The target is a zinc finger CGNR domain-containing protein from Pseudonocardiaceae.

Target sequence: MRDRIPPLPSRDPPAANAAIEQGAQYFLWIAGDPVVDFVNTVRLRHRGGVELLRVPADLDAWLATTFGTTSRRSTQGDLATARSLREAVDLCLLAAAGHATVVPNALAHLNQHMEQAPLVWNGECFTRAPAATAAQALSRLAADAATLLEHRAHHIRLCDGPDCSLRLVDASRARPRRWCSMAACGNRTKAHRRRGRATQPGTG

Starting binder: DDDENEAFMMNMLATVRRAKPQARAEIASSSSSSSSSSAALAKLERAERILEDKIASGDDDFDEAFDILLSL

Here is the predicted structure of the unmutated complex.
Amino acid sequence: MRDRIPPLPSRDPPAANAAIEQGAQYFLWIAGDPVVDFVNTVRLRHRGGVELLRVPADLDAWLATTFGTTSRRSTQGDLATARSLREAVDLCLLAAAGHATVVPNALAHLNQHMEQAPLVWNGECFTRAPAATAAQALSRLAADAATLLEHRAHHIRLCDGPDCSLRLVDASRARPRRWCSMAACGNRTKAHRRRGRATQPGTG
Amino acid sequence: DDDENEAFMMNMLATVRRAKPQARAEIASSSSSSSSSSAALAKLERAERILEDKIASGDDDFDEAFDILLSL
Repeated sequence: MRDRIPPLPSRDPPAANAAIEQGAQYFLWIAGDPVVDFVNTVRLRHRGGVELLRVPADLDAWLATTFGTTSRRSTQGDLATARSLREAVDLCLLAAAGHATVVPNALAHLNQHMEQAPLVWNGECFTRAPAATAAQALSRLAADAATLLEHRAHHIRLCDGPDCSLRLVDASRARPRRWCSMAACGNRTKAHRRRGRATQPGTG
Repeated sequence: DDDENEAFMMNMLATVRRAKPQARAEIASSSSSSSSSSAALAKLERAERILEDKIASGDDDFDEAFDILLSL
């Protein structure tokens, strides 16, 4: 029997009702990898976070979009597990992106989940067993996170925008940051930088 | 990385399209919260039009649509 998953560091989930008032109430599917989309189900992390996985039905909807199954019924326990795994994955992504050191409990938490997704042959290619339950879907996310961390860690980035805390996967430098917006945020950002440089001359 | 910007815009468009039915359902189910849900639907429809037009014209400047998404 596998040991209980160790507790994560002190990282409380965000308040459930903040999303509506902060303009952060919809899932975003733009991170370039479903594992990172999963981590972004907490929006605005730099401002205390907005939890989008509020009830088991939210988890079911997210998993159905990602894995294509529609008959899954998550429990409150499944939701708690999903949130815990998500935060462990995020801590590993932060370490991979150079924004933190590796948290051993987060890595152990991730490792304990990823051992439940057997390989199958479907007649044309190898694939993972269908994710019929929330636990199986979470195991696939953990395994996919391990693959991402093993092979694409250097592509993991945090958005630099002051109003954006998204995690992103991108091999190019063309991926947007909110800070780099040309229509709304870009001009304000460039104006602030110019004023900052002008008021702090090198001859002081 | 024109191809990366276009893929990102396609992902934004998919996000918008997935959110619109939810916003419509919220409007239909409550008249007292309809102003907030109507504002969200209007943002989604505007982002959709911007993304569709830019994808069709090959314009990879997605900044306006991205700002709208982040406000949702």

All structures and binding effects described here are computed predictions, not laboratory measurements.

What happens when the binder takes N5I, R18L and L72Q? Its Asn5 grazes target Arg175, Arg18 rests against target Trp29 and Thr65, and the terminal Leu72 forms backbone hydrogen bonds with target Gln25 and Tyr26.

Predicted affinity falls. The binder shifts, Leu18 keeps Trp29 but loses Thr65, and the Gln72 backbone pairs with target Gly23 and Ala24 instead. The lost contact and the slipped pairing may both contribute.

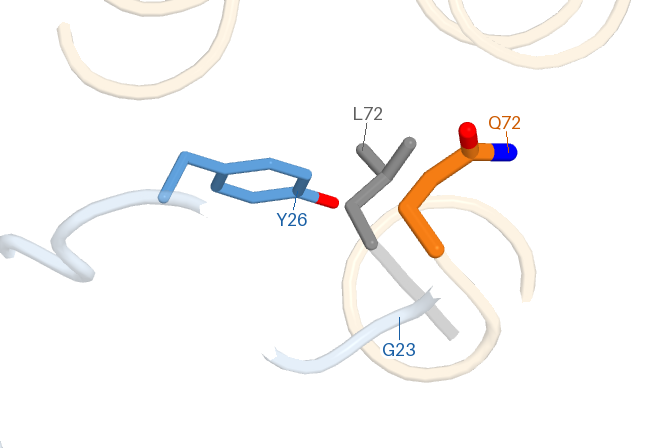
L72Q is shown near target Gly23 and Tyr26, with the old side chain gray, the new one orange and target residues blue. These views use one predicted model apiece and draw its polar contacts as dashes; the text goes by what most predictions agree on, which may be fewer bonds.

How does a mutant with R18A, E26N and L72F fare? Besides changing binder Arg18 and Leu72 again, it replaces Glu26, which brushes target Tyr26 from helix 1.

It is predicted to bind far worse and has no reliable placement on the target. Alanine is probably too short to replace arginine's packing, though the other mutations could matter as much.

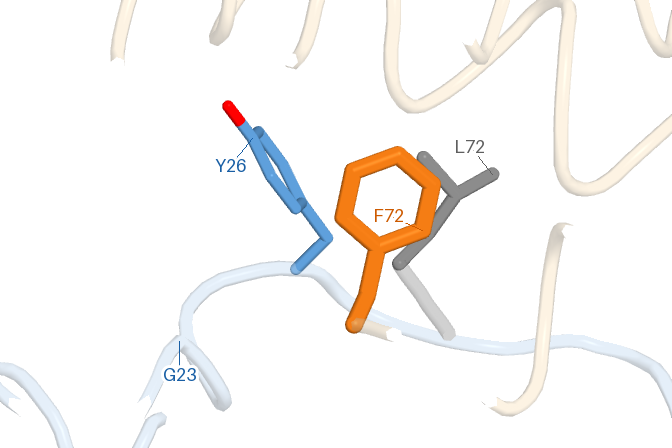
L72F is shown beside target Gly23 and Tyr26.

What do T15W, R18N and L70W do together? Binder Thr15 touches target Leu28 and hydrogen-bonds to the backbone of Trp29, against which binder Arg18 also lies. In helix 3, Leu70 touches target Cys164 and bonds through its backbone to target Arg43.

The result is a large predicted loss, with no trustworthy complex. Tryptophan may crowd either site, and at position 15 it also removes threonine's hydroxyl.

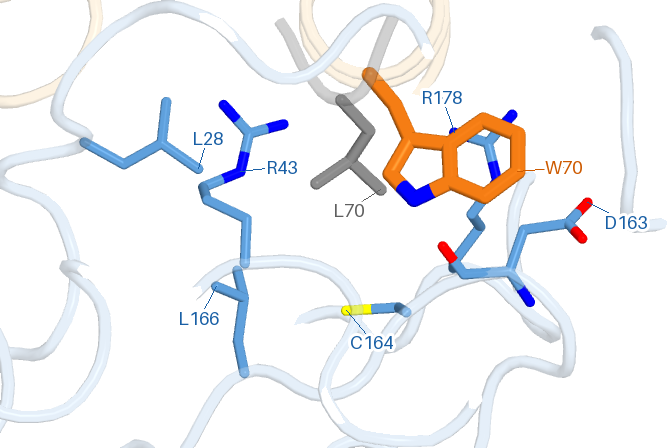
L70W is overlaid on the parent's pose near target Arg43, Cys164 and Leu166.

Do F8H, D63N and F66P help or hurt? Binder Phe8 and Phe66 both press against target Ile30, Phe66 also meets target Leu166, and Asp63 skims target Ser181 and Ala183.

They are predicted to be very harmful, leaving the binding arrangement uncertain. Proline lacks the backbone NH that a helix uses for hydrogen bonding, so it may distort helix 3.

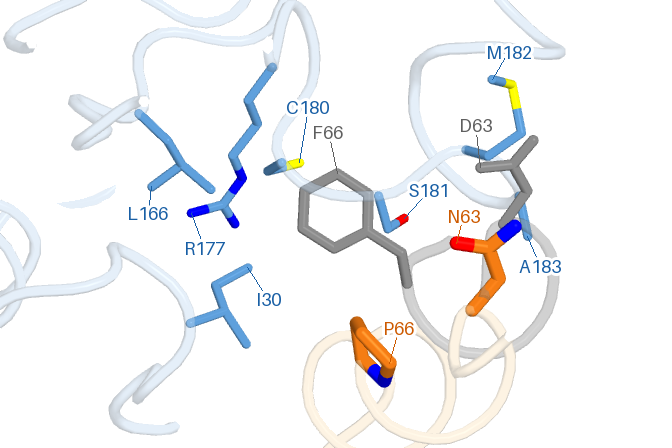
F66P and D63N appear with target Ile30, Leu166, Ser181 and Ala183.

What follows from R18F, L70E and L72D? These replace the binder residues that meet target Trp29, Cys164 and the Gln25–Tyr26 backbone, respectively.

Predicted affinity falls steeply, and no dependable contacts emerge. One possibility is that new negative charges at the binder's end are unwelcome near target Asp163.

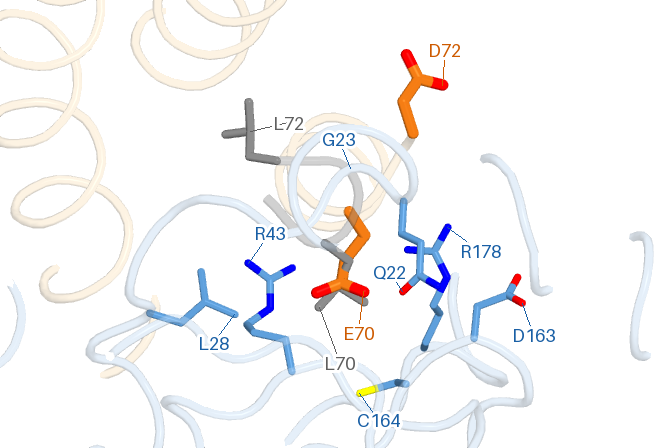
L70E and L72D are overlaid on the parent's pose near target Leu28, Arg43, Asp163 and Cys164.

How do E26L, D63H and F66M compare with the parent sequence? Binder Glu26 and Asp63 make only glancing contact, whereas Phe66 lies against target Ile30 and Leu166.

This mutant is far inferior by the score and cannot be placed with confidence. Methionine keeps position 66 hydrophobic and the other sites are peripheral, so the contacts do not readily explain the size of the loss.

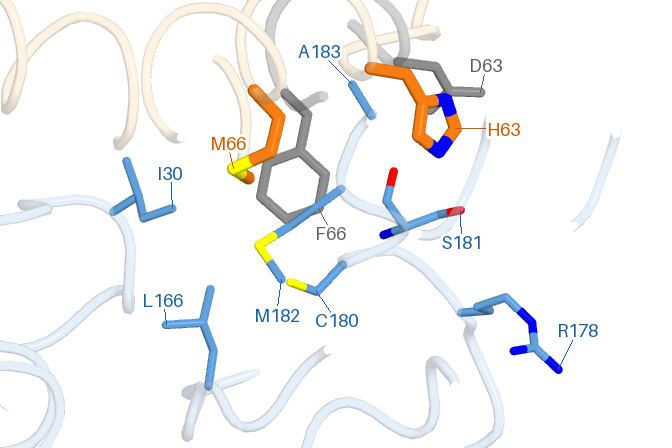
F66M and D63H appear with target Ile30, Leu166, Ser181 and Ala183.

What is the effect of N11F, R18T and E26F? Along binder helix 1, Asn11 touches target Ile30, Arg18 spans target Trp29 and Thr65, and Glu26 just reaches target Tyr26.

A large predicted loss follows, without a credible bound structure. Threonine may lack the reach needed at position 18, and the added rings evidently do not compensate.

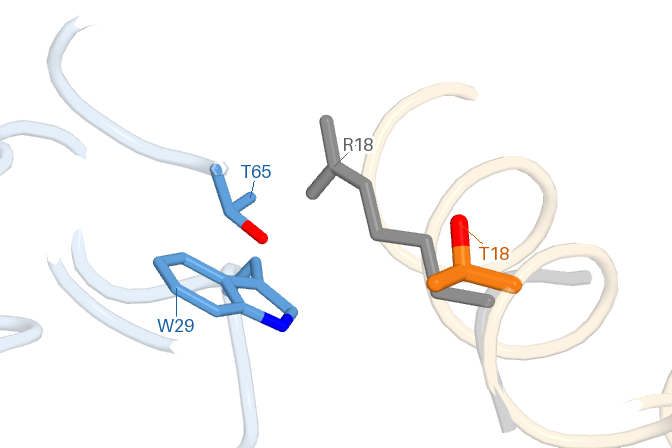
R18T is overlaid on the parent's pose beside target Trp29 and Thr65.

Where do N5E, A19L and L70Q lead? Binder Asn5 lightly touches target Arg175, Ala19 sits against target Tyr26, and Leu70 contacts target Arg43 and Cys164.

Predicted affinity rises, and this mutant becomes the parent sequence. Glu5 hydrogen-bonds to target Ser172, Leu19 stays on Tyr26, and Gln70 keeps leucine's contacts. As the binder shifts, its Glu26 settles against Tyr26 and its Ser36 bonds to target Gln25, while its Thr15 trades packing on target Leu28 and Trp29 for Ile30. Fuller coverage of Tyr26 and the new hydrogen bonds plausibly help, but no single mutation can be credited.

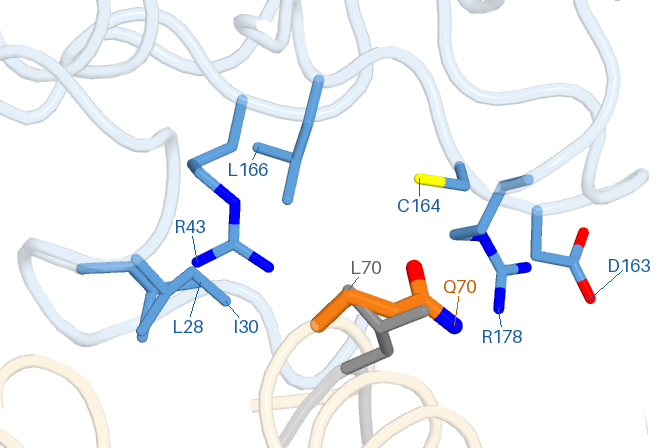
L70Q is shown among target Arg43, Asp163, Cys164 and Leu166.

What do Q22W, D61Y and L72H do to this new parent? Binder Gln22 leans on target Tyr26, Asp61 lies in a loop without lasting target contact, and Leu72 now touches target Leu28 and pairs with the Gln25 backbone.

The mutant is predicted to bind much worse, and its position is unresolved. Tryptophan may overfill the space around Tyr26, or histidine may unsettle the terminal pairing.

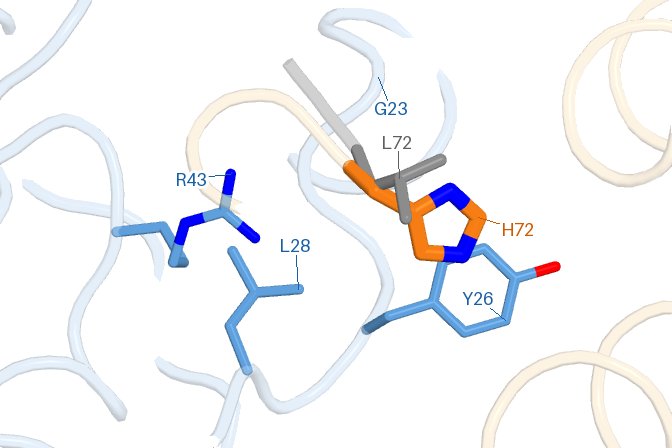
L72H is overlaid on the parent's pose near target Gly23, Tyr26, Leu28 and Arg43.

How does the binder respond to N11R, D67Q and L69I? Its Asn11 now only grazes target Trp29, while in helix 3 Asp67 has no stable target partner and Leu69 touches target Ile30.

These bring a predicted gain, and all join the parent sequence. Arg11 lies against target Ile30 and Gly32 and hydrogen-bonds to the Ile30 backbone. Ile69 meets target Leu28, and Gln67 brushes target Ser181. In the adjusted pose, binder Phe62 reaches target Trp179 and Leu72 regains its backbone bond to target Tyr26. Arginine's long stem and hydrogen-donating tip seem well suited to this loop, although its effect is not isolated.

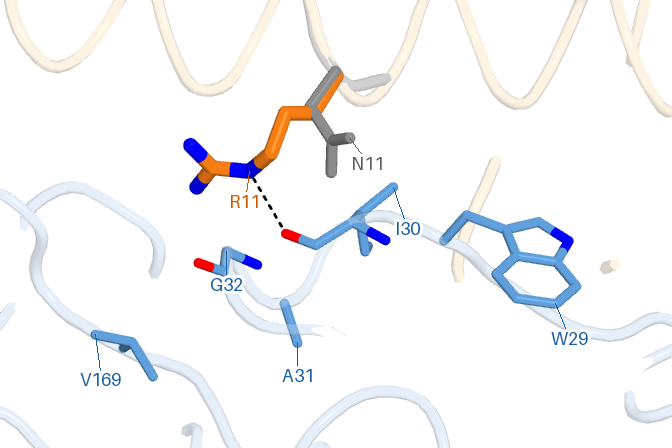
N11R is shown near target Trp29, Ile30 and Gly32, with the old binder overlaid on the new pose.

What comes of E4F, R18T and L72Y? Binder Glu4 rests on target Ser172, Arg18 still meets target Trp29 and Thr65, and Leu72 pairs with target Gln25 and Tyr26.

Predicted affinity falls sharply, with no convincing complex. R18T and replacements of Leu72 also occur in earlier losses, making both suspects without clearing E4F.

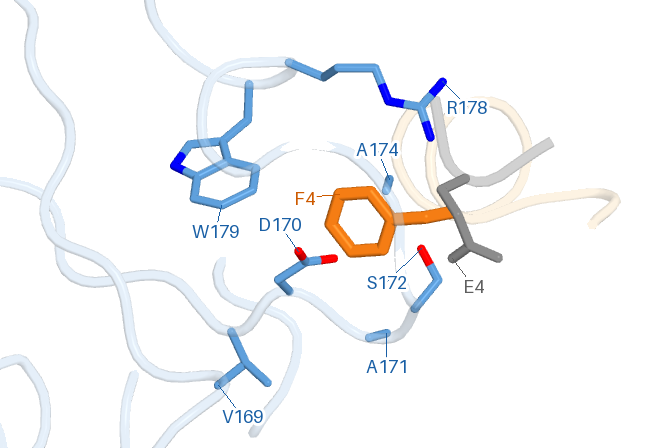
E4F is overlaid on the parent's pose near target Asp170, Ser172 and Arg178.

Do R11Y, A40L and G58N change the prediction? Binder Arg11 bonds to the target's Ile30 backbone, Ala40 in helix 2 touches target Tyr26, and the loop residue Gly58 makes no persistent target contact.

They are predicted to be strongly harmful, and the binder's placement becomes unreliable. Tyrosine may fail to reproduce arginine's hydrogen bond, while leucine may be too bulky at position 40.

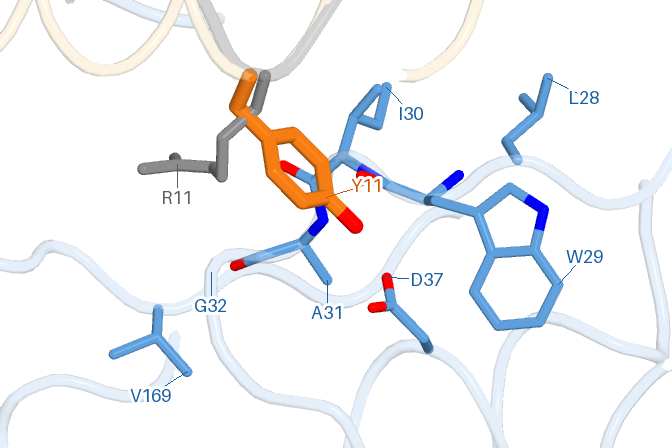
R11Y is overlaid on the parent's pose near target Trp29, Ile30 and Gly32.

What about F8A, R18H and F66L? Binder Phe8 touches target Ile30 and Trp179, Arg18 covers target Trp29 and Thr65, and Phe66 nestles among target Ile30, Cys159, Leu166, Trp179 and Cys180.

The combination is predicted to be harmless, about level with the parent sequence, which is retained. The binder shifts, His18 preserves arginine's contacts, and Ala8 and Leu66 keep only Trp179. Neither phenylalanine appears indispensable here, but the contacts do not explain why so much packing can be spared.

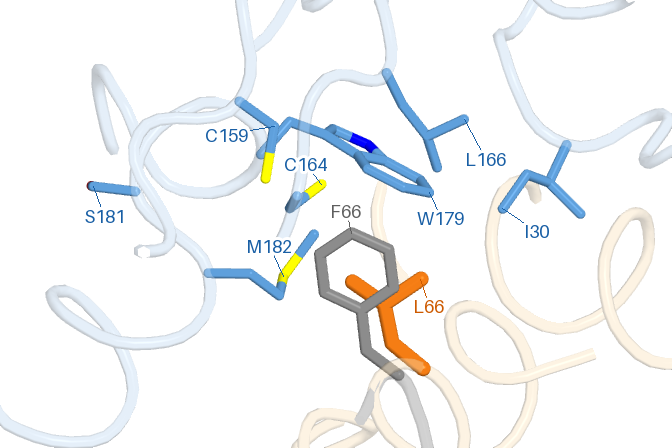
F66L is shown among target Ile30, Cys159, Leu166 and Trp179.

How do E26M, Q70W and L72W turn out? Binder Glu26 now hydrogen-bonds to target Tyr26, Gln70 contacts target Arg43 and Cys164, and Leu72 pairs with the target backbone.

The predicted loss is large, and no well-defined complex results. Methionine gives up glutamate's hydrogen-bonding group, and the tryptophans may crowd the binder's end, consistent with the earlier loss involving Trp70.

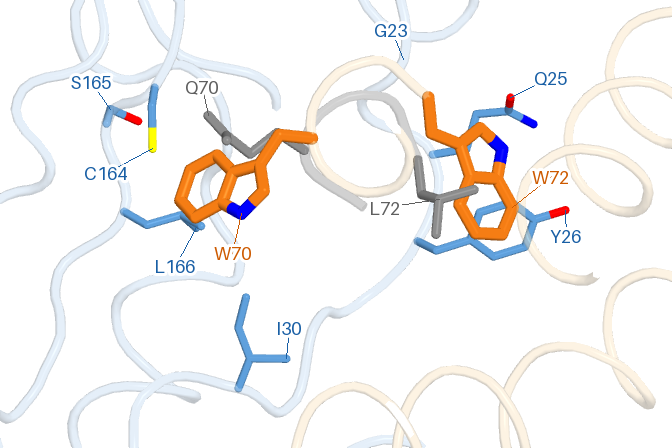
Q70W and L72W are overlaid on the parent's pose near target Gln25, Tyr26 and Cys164.

What results from F8V, Q22E and D61P? Binder Phe8 contacts target Ile30 and Trp179, Gln22 lies against target Tyr26, and Asp61 has no regular target contact.

This mutant is far inferior by the score. The binder shifts, Val8 keeps only Trp179, Glu22 scarcely reaches Tyr26, Pro61 gains no contact, and binder Met12 leaves Ile30. Since alanine is tolerated at position 8 in another combination, weaker Tyr26 packing or a loop constrained by proline may matter more than the missing ring.

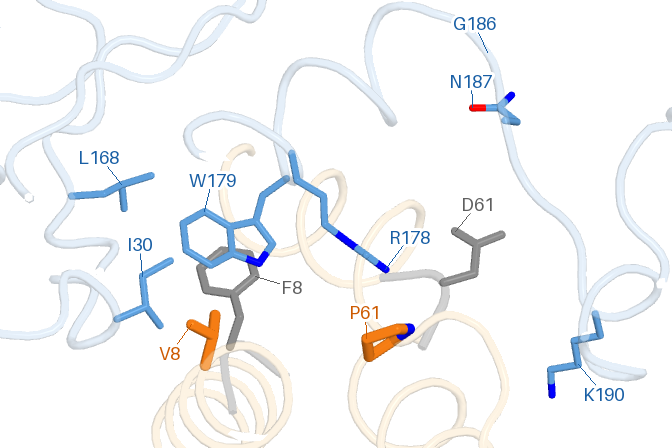
F8V and D61P appear with target Ile30, Leu168, Arg178 and Trp179.

The best design carries N5E, N11R, A19L, D67Q, L69I and L70Q, and is predicted to bind far better than the start, with a confidently modelled interface.

Final binder: DDDEEEAFMMRMLATVRRLKPQARAEIASSSSSSSSSSAALAKLERAERILEDKIASGDDDFDEAFQIIQSL

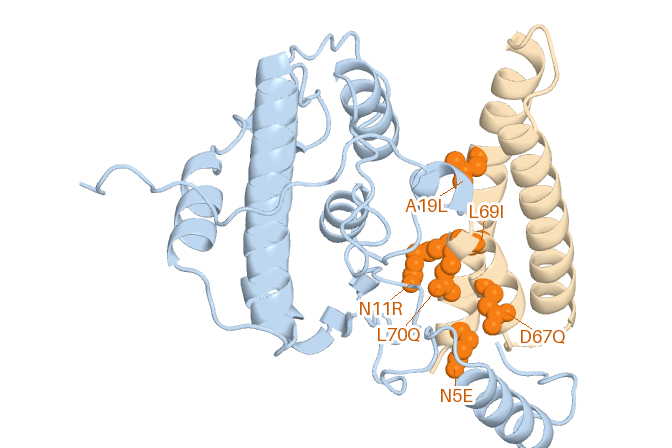
The final complex shows the target in pale blue, the binder in pale orange and side chains changed from the start as orange spheres.

The predictions favor a binder that grips the target's Gln25–Gly32 loop through both packing and backbone hydrogen bonds. Binder Arg11 and Thr15 offer hydrogen-bond donors to that backbone, and Leu72 pairs with it directly. Binder Leu19, Gln22, Glu26 and the small Ala40 surround target Tyr26, while arginine, or possibly histidine, at position 18 spans target Trp29 and Thr65.

Hydrophobic side chains at binder positions 8, 12, 62, 66 and 69 cover target Leu28, Ile30, Leu166 and Trp179, with some latitude in size at 8 and 66. Binder Gln70 meets target Arg43 and Cys164, and the acidic Glu5 and Asp60 form salt bridges with target Arg178 and Arg193, respectively.

The predictions disfavor mutants that replace Leu72 or Glu26, put aromatic rings at 11, 15 or 22, place tryptophan or glutamate at 70, or introduce proline at 61 or 66. Because every mutation is tested alongside others, each of these warnings remains an inference.